# A nanobody against an acyl-CoA thioesterase domain-containing protein

The surface this nanobody covers is an exposed strand and a neighbouring patch rich in nonpolar residues, both on an acyl-CoA thioesterase domain-containing protein from Rhodococcus. Every structure and outcome described here is computed, and none is measured.

The target sequence, which may be one domain of the protein: MATPPEFDVWIRLLTDLDFTAQERAAVLLDALPPGLFATLTMPVAIPTIEFTAHFTPEHLTADPRTLSPWYRLRHGTAWATDTLCVDESELFDSTGRLAARARQLRRILS

The starting nanobody: QVQLVESGGGLVQPGRSLRLSCAASGYTFSSPGRAWYRQAPGKQRELVASIWSSGLIVYADSVKGRFTISRDNGKNTVYLQMNSLKPEDTAVYYCNVPYSPYWGQGTQVTVSS

Here is the predicted structure of the unmutated complex.
Amino acid sequence: MATPPEFDVWIRLLTDLDFTAQERAAVLLDALPPGLFATLTMPVAIPTIEFTAHFTPEHLTADPRTLSPWYRLRHGTAWATDTLCVDESELFDSTGRLAARARQLRRILS
Amino acid sequence: QVQLVESGGGLVQPGRSLRLSCAASGYTFSSPGRAWYRQAPGKQRELVASIWSSGLIVYADSVKGRFTISRDNGKNTVYLQMNSLKPEDTAVYYCNVPYSPYWGQGTQVTVSS
């Protein structure tokens, strides 16, 4: 098992009327910074180099109008250097079922 | 330069409520968000809640259903309504502009009998 996540949170968007379930999940998967950024001493840009998400079949076909807007997001840094970091995330629907997993490579500009 | 000032902390009994405020002054970004963190003695600072102009709302699992974050755009102020407080909520609470080193000085919340 990987290290405990820096973020274990409930998350939602208030305005997503036109999003599919997949689009909603994708936005939420990209919502949080690496946890290490809580220790910053200056503003830092962290553009995404690569983002990969895998959605469960059930969530890909779900009607977003019938889903709870709340998801649980477990999000942490898998590894980091002075210039790069990789985040890993698991997104669960309100009933505790996995909706998606993601991995994001970011550049740390400073 | 952004200044963040927290207020509303105090000593309360378990089960009671407090409302924290975070007022921003000086240069305010068209910043998309504001966050509350807390730090108990000997522990790492942890995210409690955040609110974003995009409509994104985030809560730590330990506070969801008990705490409510909100904003008053006219006053450039973000609030944290803390209901059903528990001894485990005892910490210094900090306001932060996400992705930046801008933090308030903190306000102490102590929940004990």

Numbering runs sequentially along each chain and follows no antibody scheme. At the start, the binder's CDR2 and adjoining framework lie along the target's strand, with backbone hydrogen bonds pairing binder G55, I57, Y59 and D61 with target L14, R12, W10 and D8, respectively. In CDR3, binder Y99 and P101 reach the patch around target P33 and M42. Replacements are always in the binder, and each mutant is built on and compared with the incumbent, the best design so far.

## 1. G55L, I57L and Y59R

What happens when CDR2 takes G55L, I57L and Y59R together? The mutant ranks far worse, and the binder slips along the strand by one residue. Binder S54 and L56 take over the backbone bonds to target L14 and R12. The new L55 occupies L56's former place against target I11, L13 and A31, while L57 moves to target V9 and I11. R59 only grazes target D8 and V9, losing the tyrosine's bond to W10 and its contact with W70.

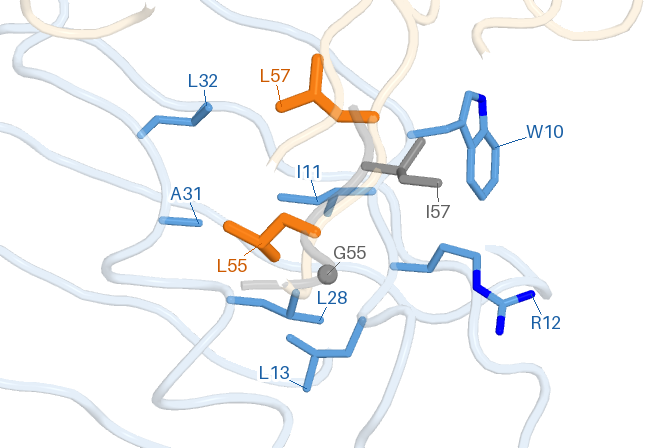
I57L and G55L near target I11, R12, L13 and A31, with old side chains in gray, new ones in orange and target residues in blue. The close-ups each come from a single predicted structure, whose polar contacts are dashed; only those that persist from model to model count as bonds in the text.

## 2. G55I and I57W

Can the same stretch carry G55I and I57W? This pair comes out far behind in the prediction, with no reliable placement on the target. Binder G55 bonds to target L14, and I57 bonds to R12 while resting against L14 and W70. The added bulk may disturb this pairing, but neither replacement can be blamed alone.

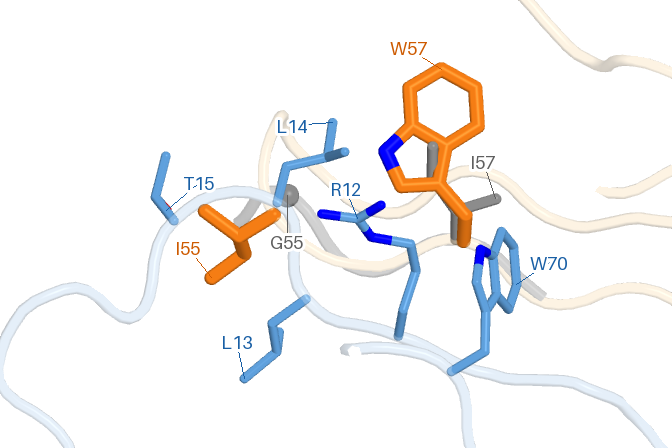
I57W and G55I, laid onto the earlier design's pose, near target R12, L14 and W70.

## 3. V58A

What does trimming a CDR2 side chain with V58A do? It is predicted to be harmless, ranking about the same, and the incumbent stays. Alanine touches target V9 and I11 just as valine does, and binder I57 adds contact with target R12. A single methyl group seems enough for this nonpolar spot.

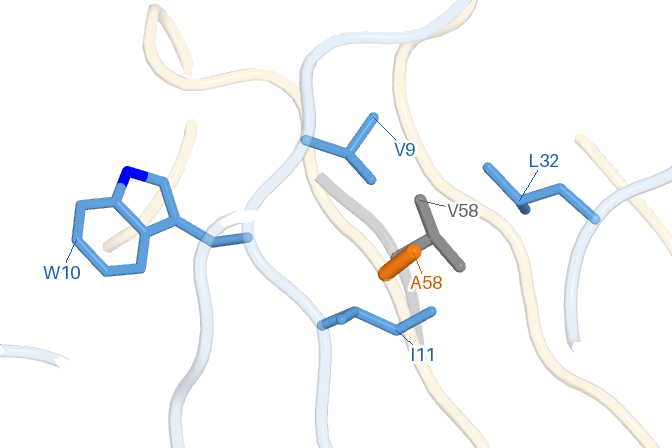
V58A beside target V9, W10, I11 and L32.

## 4. L56K

How does a positive charge fare in CDR2, with L56K? It is expected to hurt greatly, and the model no longer settles on a binding position. Binder L56 nestles among target I11, L13 and A31. Lysine probably suits this greasy hollow poorly, because its charged tip would give up water without finding a partner.

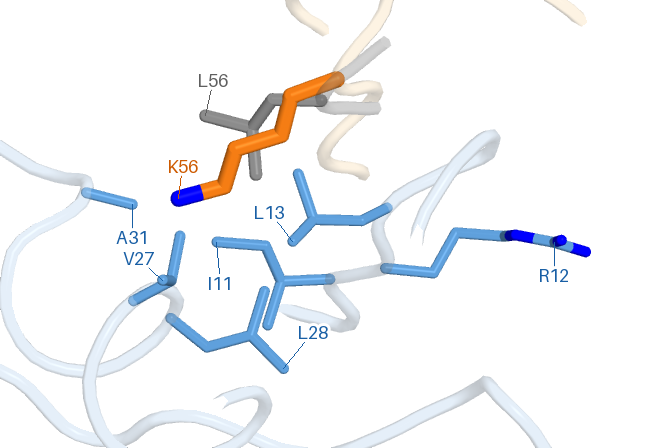
L56K, laid onto the earlier design's pose, near target I11, L13, L28 and A31.

## 5. W52I

Does W52I, earlier in CDR2, make a difference? The modelled interaction gets stronger, and this mutant becomes the incumbent. Neither tryptophan nor isoleucine makes lasting contact with the target, so the contacts do not explain the gain. An indirect effect on the loop's shape is possible.

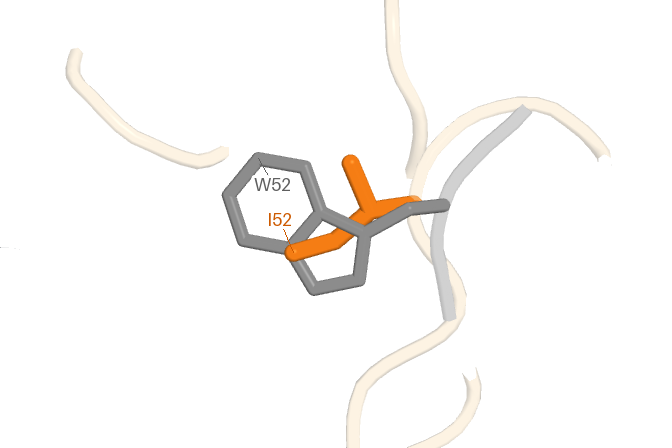
W52I, with no target residue close enough to be drawn.

## 6. S54A, V58Y and Y59Q

With I52 in place, what comes of S54A, V58Y and Y59Q? The combination is predicted to be very harmful and yields no dependable complex. Binder S54 has no stable contact to lose. Tyrosine may be too large for valine's place against target V9 and I11, and glutamine removes the ring that lies on target W70. Either could contribute.

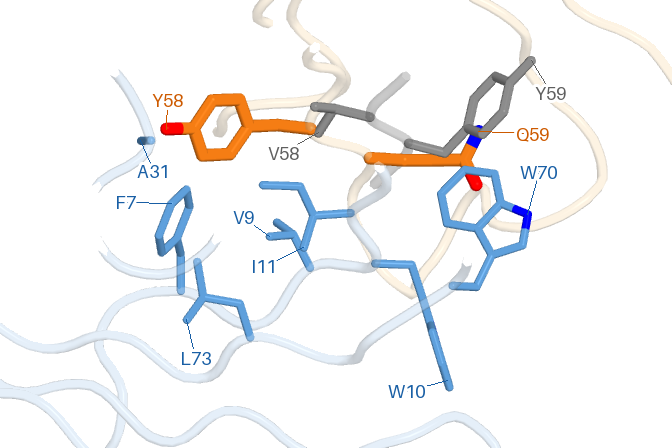
V58Y and Y59Q near target V9, W10, I11 and W70.

## 7. I57V, V58L and Y99F

What about three conservative replacements, I57V, V58L and Y99F? The mutant ranks worse, although it stays on the strand. Binder V57 keeps its contacts with target R12 and L14 but no longer reaches W70, and L58 still meets target V9 and I11.

In the incumbent, binder Y99 hydrogen-bonds to the backbone of target A31 and lies against P33 and F37. Phenylalanine, which has no hydroxyl, loses that bond and touches L32 and P33. Several small losses may be adding up.

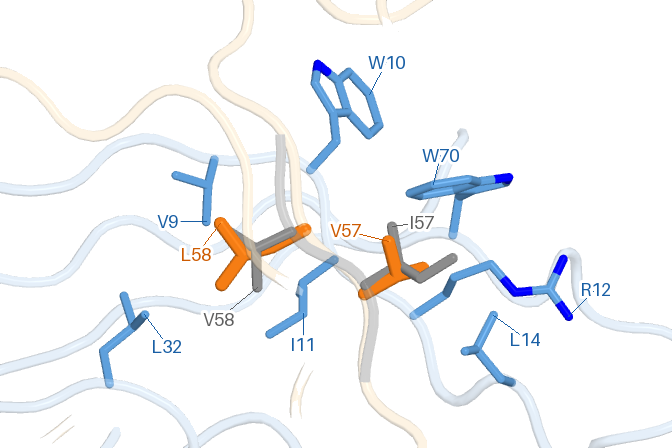
I57V and V58L near target V9, I11, R12, L14 and W70.

## 8. I57L and Y59G

How do I57L and Y59G work as a pair? The modelled interaction gets much weaker, leaving the binder's position uncertain. Binder I57 and Y59 both pair with the strand and lean on target W70. Leucine lacks isoleucine's strand-favoring branch near the backbone, and glycine trades the ring for flexibility, so the pair may loosen the binder's strand.

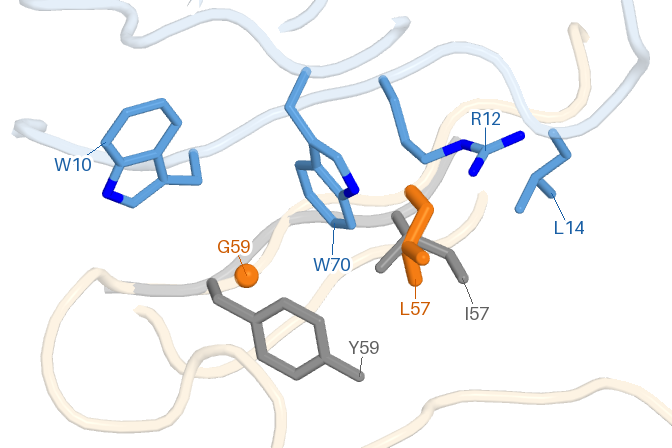
I57L and Y59G near target W10, R12, L14 and W70.

## 9. S54I and Y59E

Where do S54I and Y59E leave the design? It comes out behind in the prediction. Binder position 54 still has no regular partner, and E59 keeps both the backbone bond to target W10 and the contact with W70. The contacts therefore offer no clear cause, though a charged glutamate is plausibly a poorer neighbour for tryptophan than an aromatic ring is.

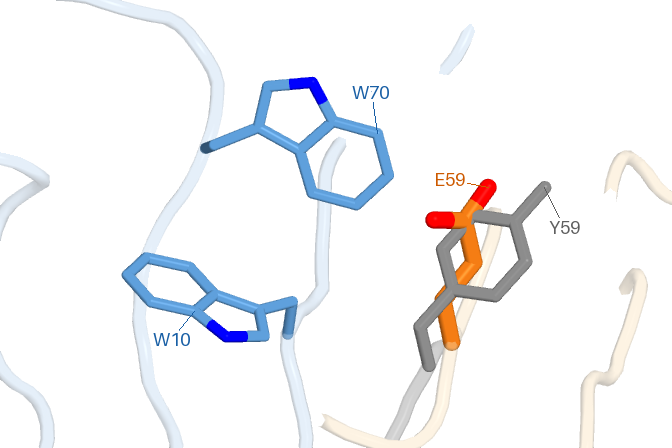
Y59E beside target W10 and W70.

## 10. V58L and Y99I

What if V58L is paired with Y99I? The mutant ranks far worse, with no trustworthy docking. Isoleucine can neither make tyrosine's hydrogen bond to target A31 nor lay a flat ring against P33 and F37. Since binder L58 still meets target V9 and I11 in mutant 7, suspicion leans toward position 99, though the other replacements differ too.

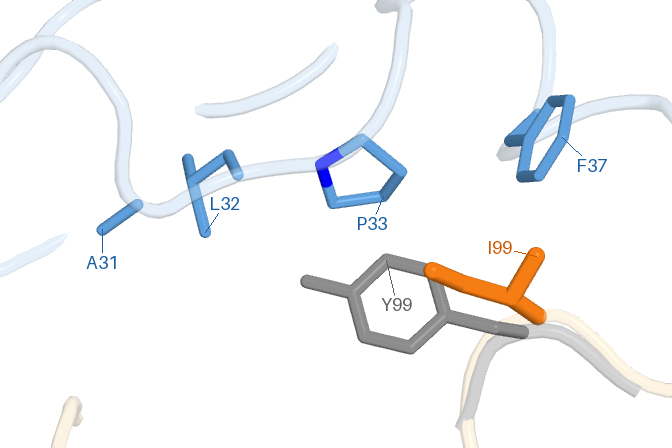
Y99I near target A31, L32, P33 and F37.

## 11. S54N, L56D and S100Y

What follows from S54N and L56D in CDR2, with S100Y in CDR3? Together they are expected to hurt badly, and the predicted placement becomes unreliable. Binder S54 has no consistent contact, and S100 only brushes target F37. Aspartate at 56 is the likeliest cause, since, like lysine, it would bring a charge among target I11, L13 and A31.

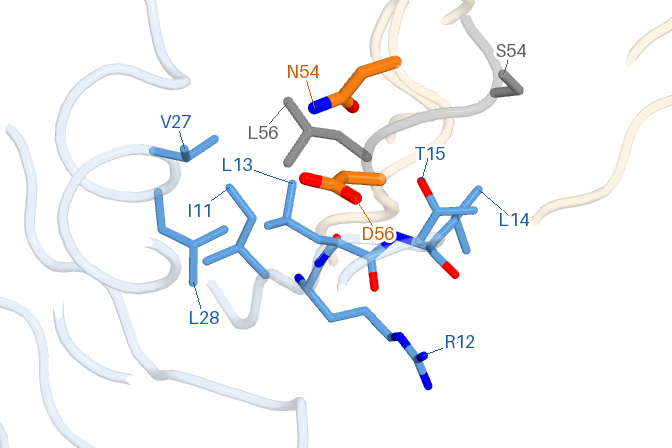
L56D and S54N, laid onto the earlier design's pose, near target I11, L13, L14 and T15.

## 12. L56W and P101I

How does the target receive the nonpolar replacements L56W and P101I? This mutant comes out far behind in the prediction and finds no convincing seat. Tryptophan may overfill the hollow formed by target I11, L13 and A31. The binder also loses the proline resting on target M42 and P43, so the two effects cannot be separated.

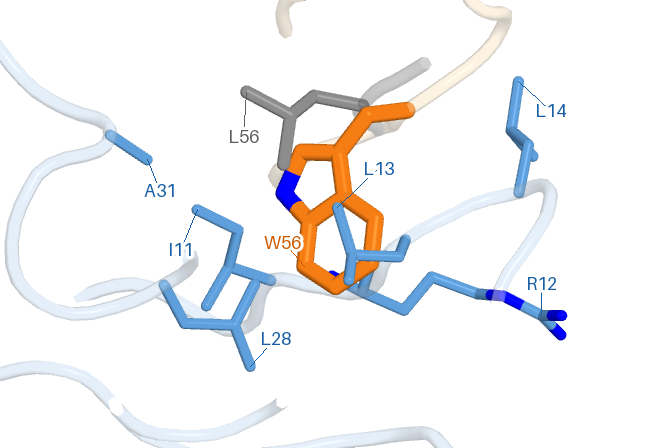
L56W, laid onto the earlier design's pose, near target I11, L13, L28 and A31.

## 13. G55Y and Y102G

What results from adding a ring with G55Y and removing one with Y102G? The mutant ranks better, and both replacements join I52 in the incumbent. Binder Y55 keeps the backbone bond to target L14 and adds contact with T15, so this position has room for a side chain. Position 102, in CDR3, has no lasting contact before or after.

Elsewhere, binder V58 reaches target L32, and binder Y37 and P101 both meet target F37. The new ring, a freer CDR3 or both could be responsible.

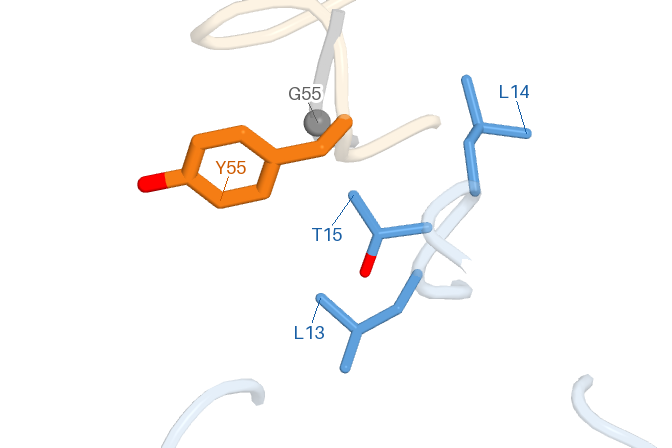
G55Y beside target L13, L14 and T15.

## 14. S54R and I57P

What do S54R and I57P do to this incumbent? They are predicted to be highly harmful, and no well-defined complex emerges. Binder S54 merely skims target L14, whereas I57 bonds to the backbone of R12 and touches R12, L14 and W70. Proline has no backbone NH to donate and fits strand pairing poorly, making it the more probable cause.

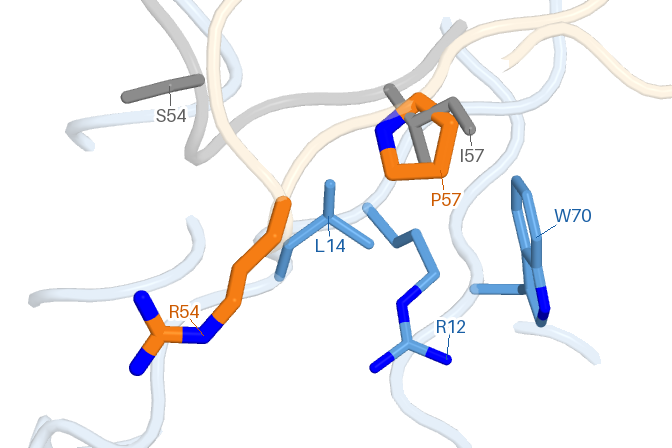
I57P and S54R, laid onto the earlier design's pose, near target R12, L14 and W70.

## 15. Y55G, V58A and P101G

What happens when three side chains shrink, with Y55G, V58A and P101G? The mutant comes out ahead in the prediction, and all three are carried forward. Restored G55 gives up target T15 but keeps the bond to L14, and A58 retains target V9, I11 and L32. Where binder P101 presses on target F37, L40, M42 and P43, glycine touches that area only lightly.

Binder Y37 gains target A38, L56 gains target L28, and N96 gains target F37. Binder L47 leaves target F7, and Y99's hydrogen bond moves from target A31 to L32. Smaller residues may let the binder settle differently against the patch, though no single replacement can take the credit.

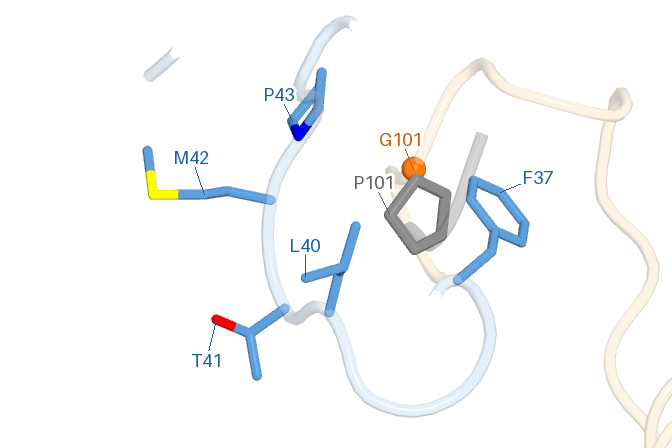
P101G near target F37, L40, T41, M42 and P43.

## 16. A58S, Y99T and S100T

How do the small polar replacements A58S, Y99T and S100T fare? The modelled interaction gets much weaker. Binder S58 keeps target V9 and I11 but loses L32. T99 loses tyrosine's bond to target L32 and its contacts with P33 and P34, while T100 loses serine's faint touch on target F37 and P43.

Binder Y37 also leaves target F37 and A38, and L56 leaves target L28, although binder L47 regains target F7. The binder appears to lift away from the nonpolar patch.

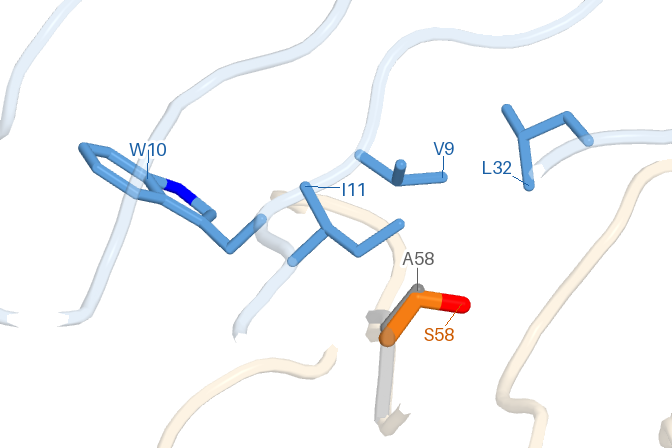
A58S beside target V9, W10, I11 and L32.

## What the predictions favor

The best design is mutant 15, which carries W52I, V58A, P101G and Y102G. It ranks far better than the start, and its interface is predicted with confidence.

Its sequence: QVQLVESGGGLVQPGRSLRLSCAASGYTFSSPGRAWYRQAPGKQRELVASIISSGLIAYADSVKGRFTISRDNGKNTVYLQMNSLKPEDTAVYYCNVPYSGGWGQGTQVTVSS

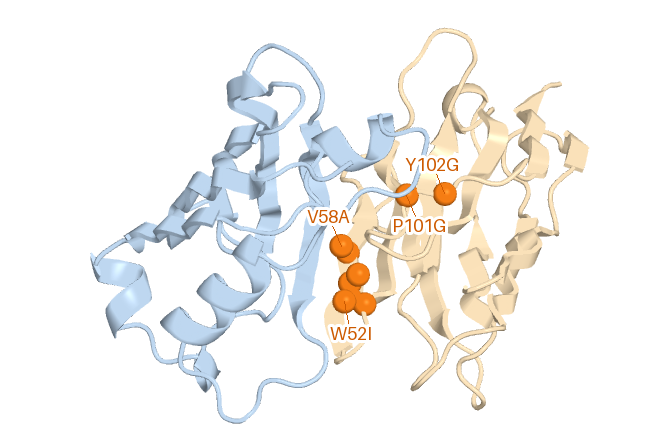
The whole final complex, with the target in pale blue, the binder in pale orange and side chains that differ from the start as orange spheres.

The predictions favor keeping the backbone pairing of binder 55, 57, 59 and 61 with target L14, R12, W10 and D8. Position 55 accommodates glycine or tyrosine. Position 56 favors a medium-sized nonpolar side chain, leucine, against target I11, L13, L28 and A31, and 58 favors a small one, alanine or valine. Isoleucine at 57 and tyrosine at 59 appear best left alone, though neither is replaced in isolation. Binder D61's salt bridge to target R72 and K64's contacts with target W10 and W70 persist but go untested.

On the neighbouring patch, the predictions favor tyrosine at binder 99, with its ring against target P33 and P34 and a hydrogen bond to the nearby backbone. Binder Y37, N96 and W103 gather around target F37, in a design with glycines at 101 and 102. Isoleucine is preferred to tryptophan at 52, despite making no steady contact.

The clearest thing to avoid is a charge at binder 56. On the weaker evidence of combined replacements, the predictions also disfavor large rings at 56 to 58, proline or glycine at the pairing positions 57 and 59, and loss of either tyrosine at 59 or 99.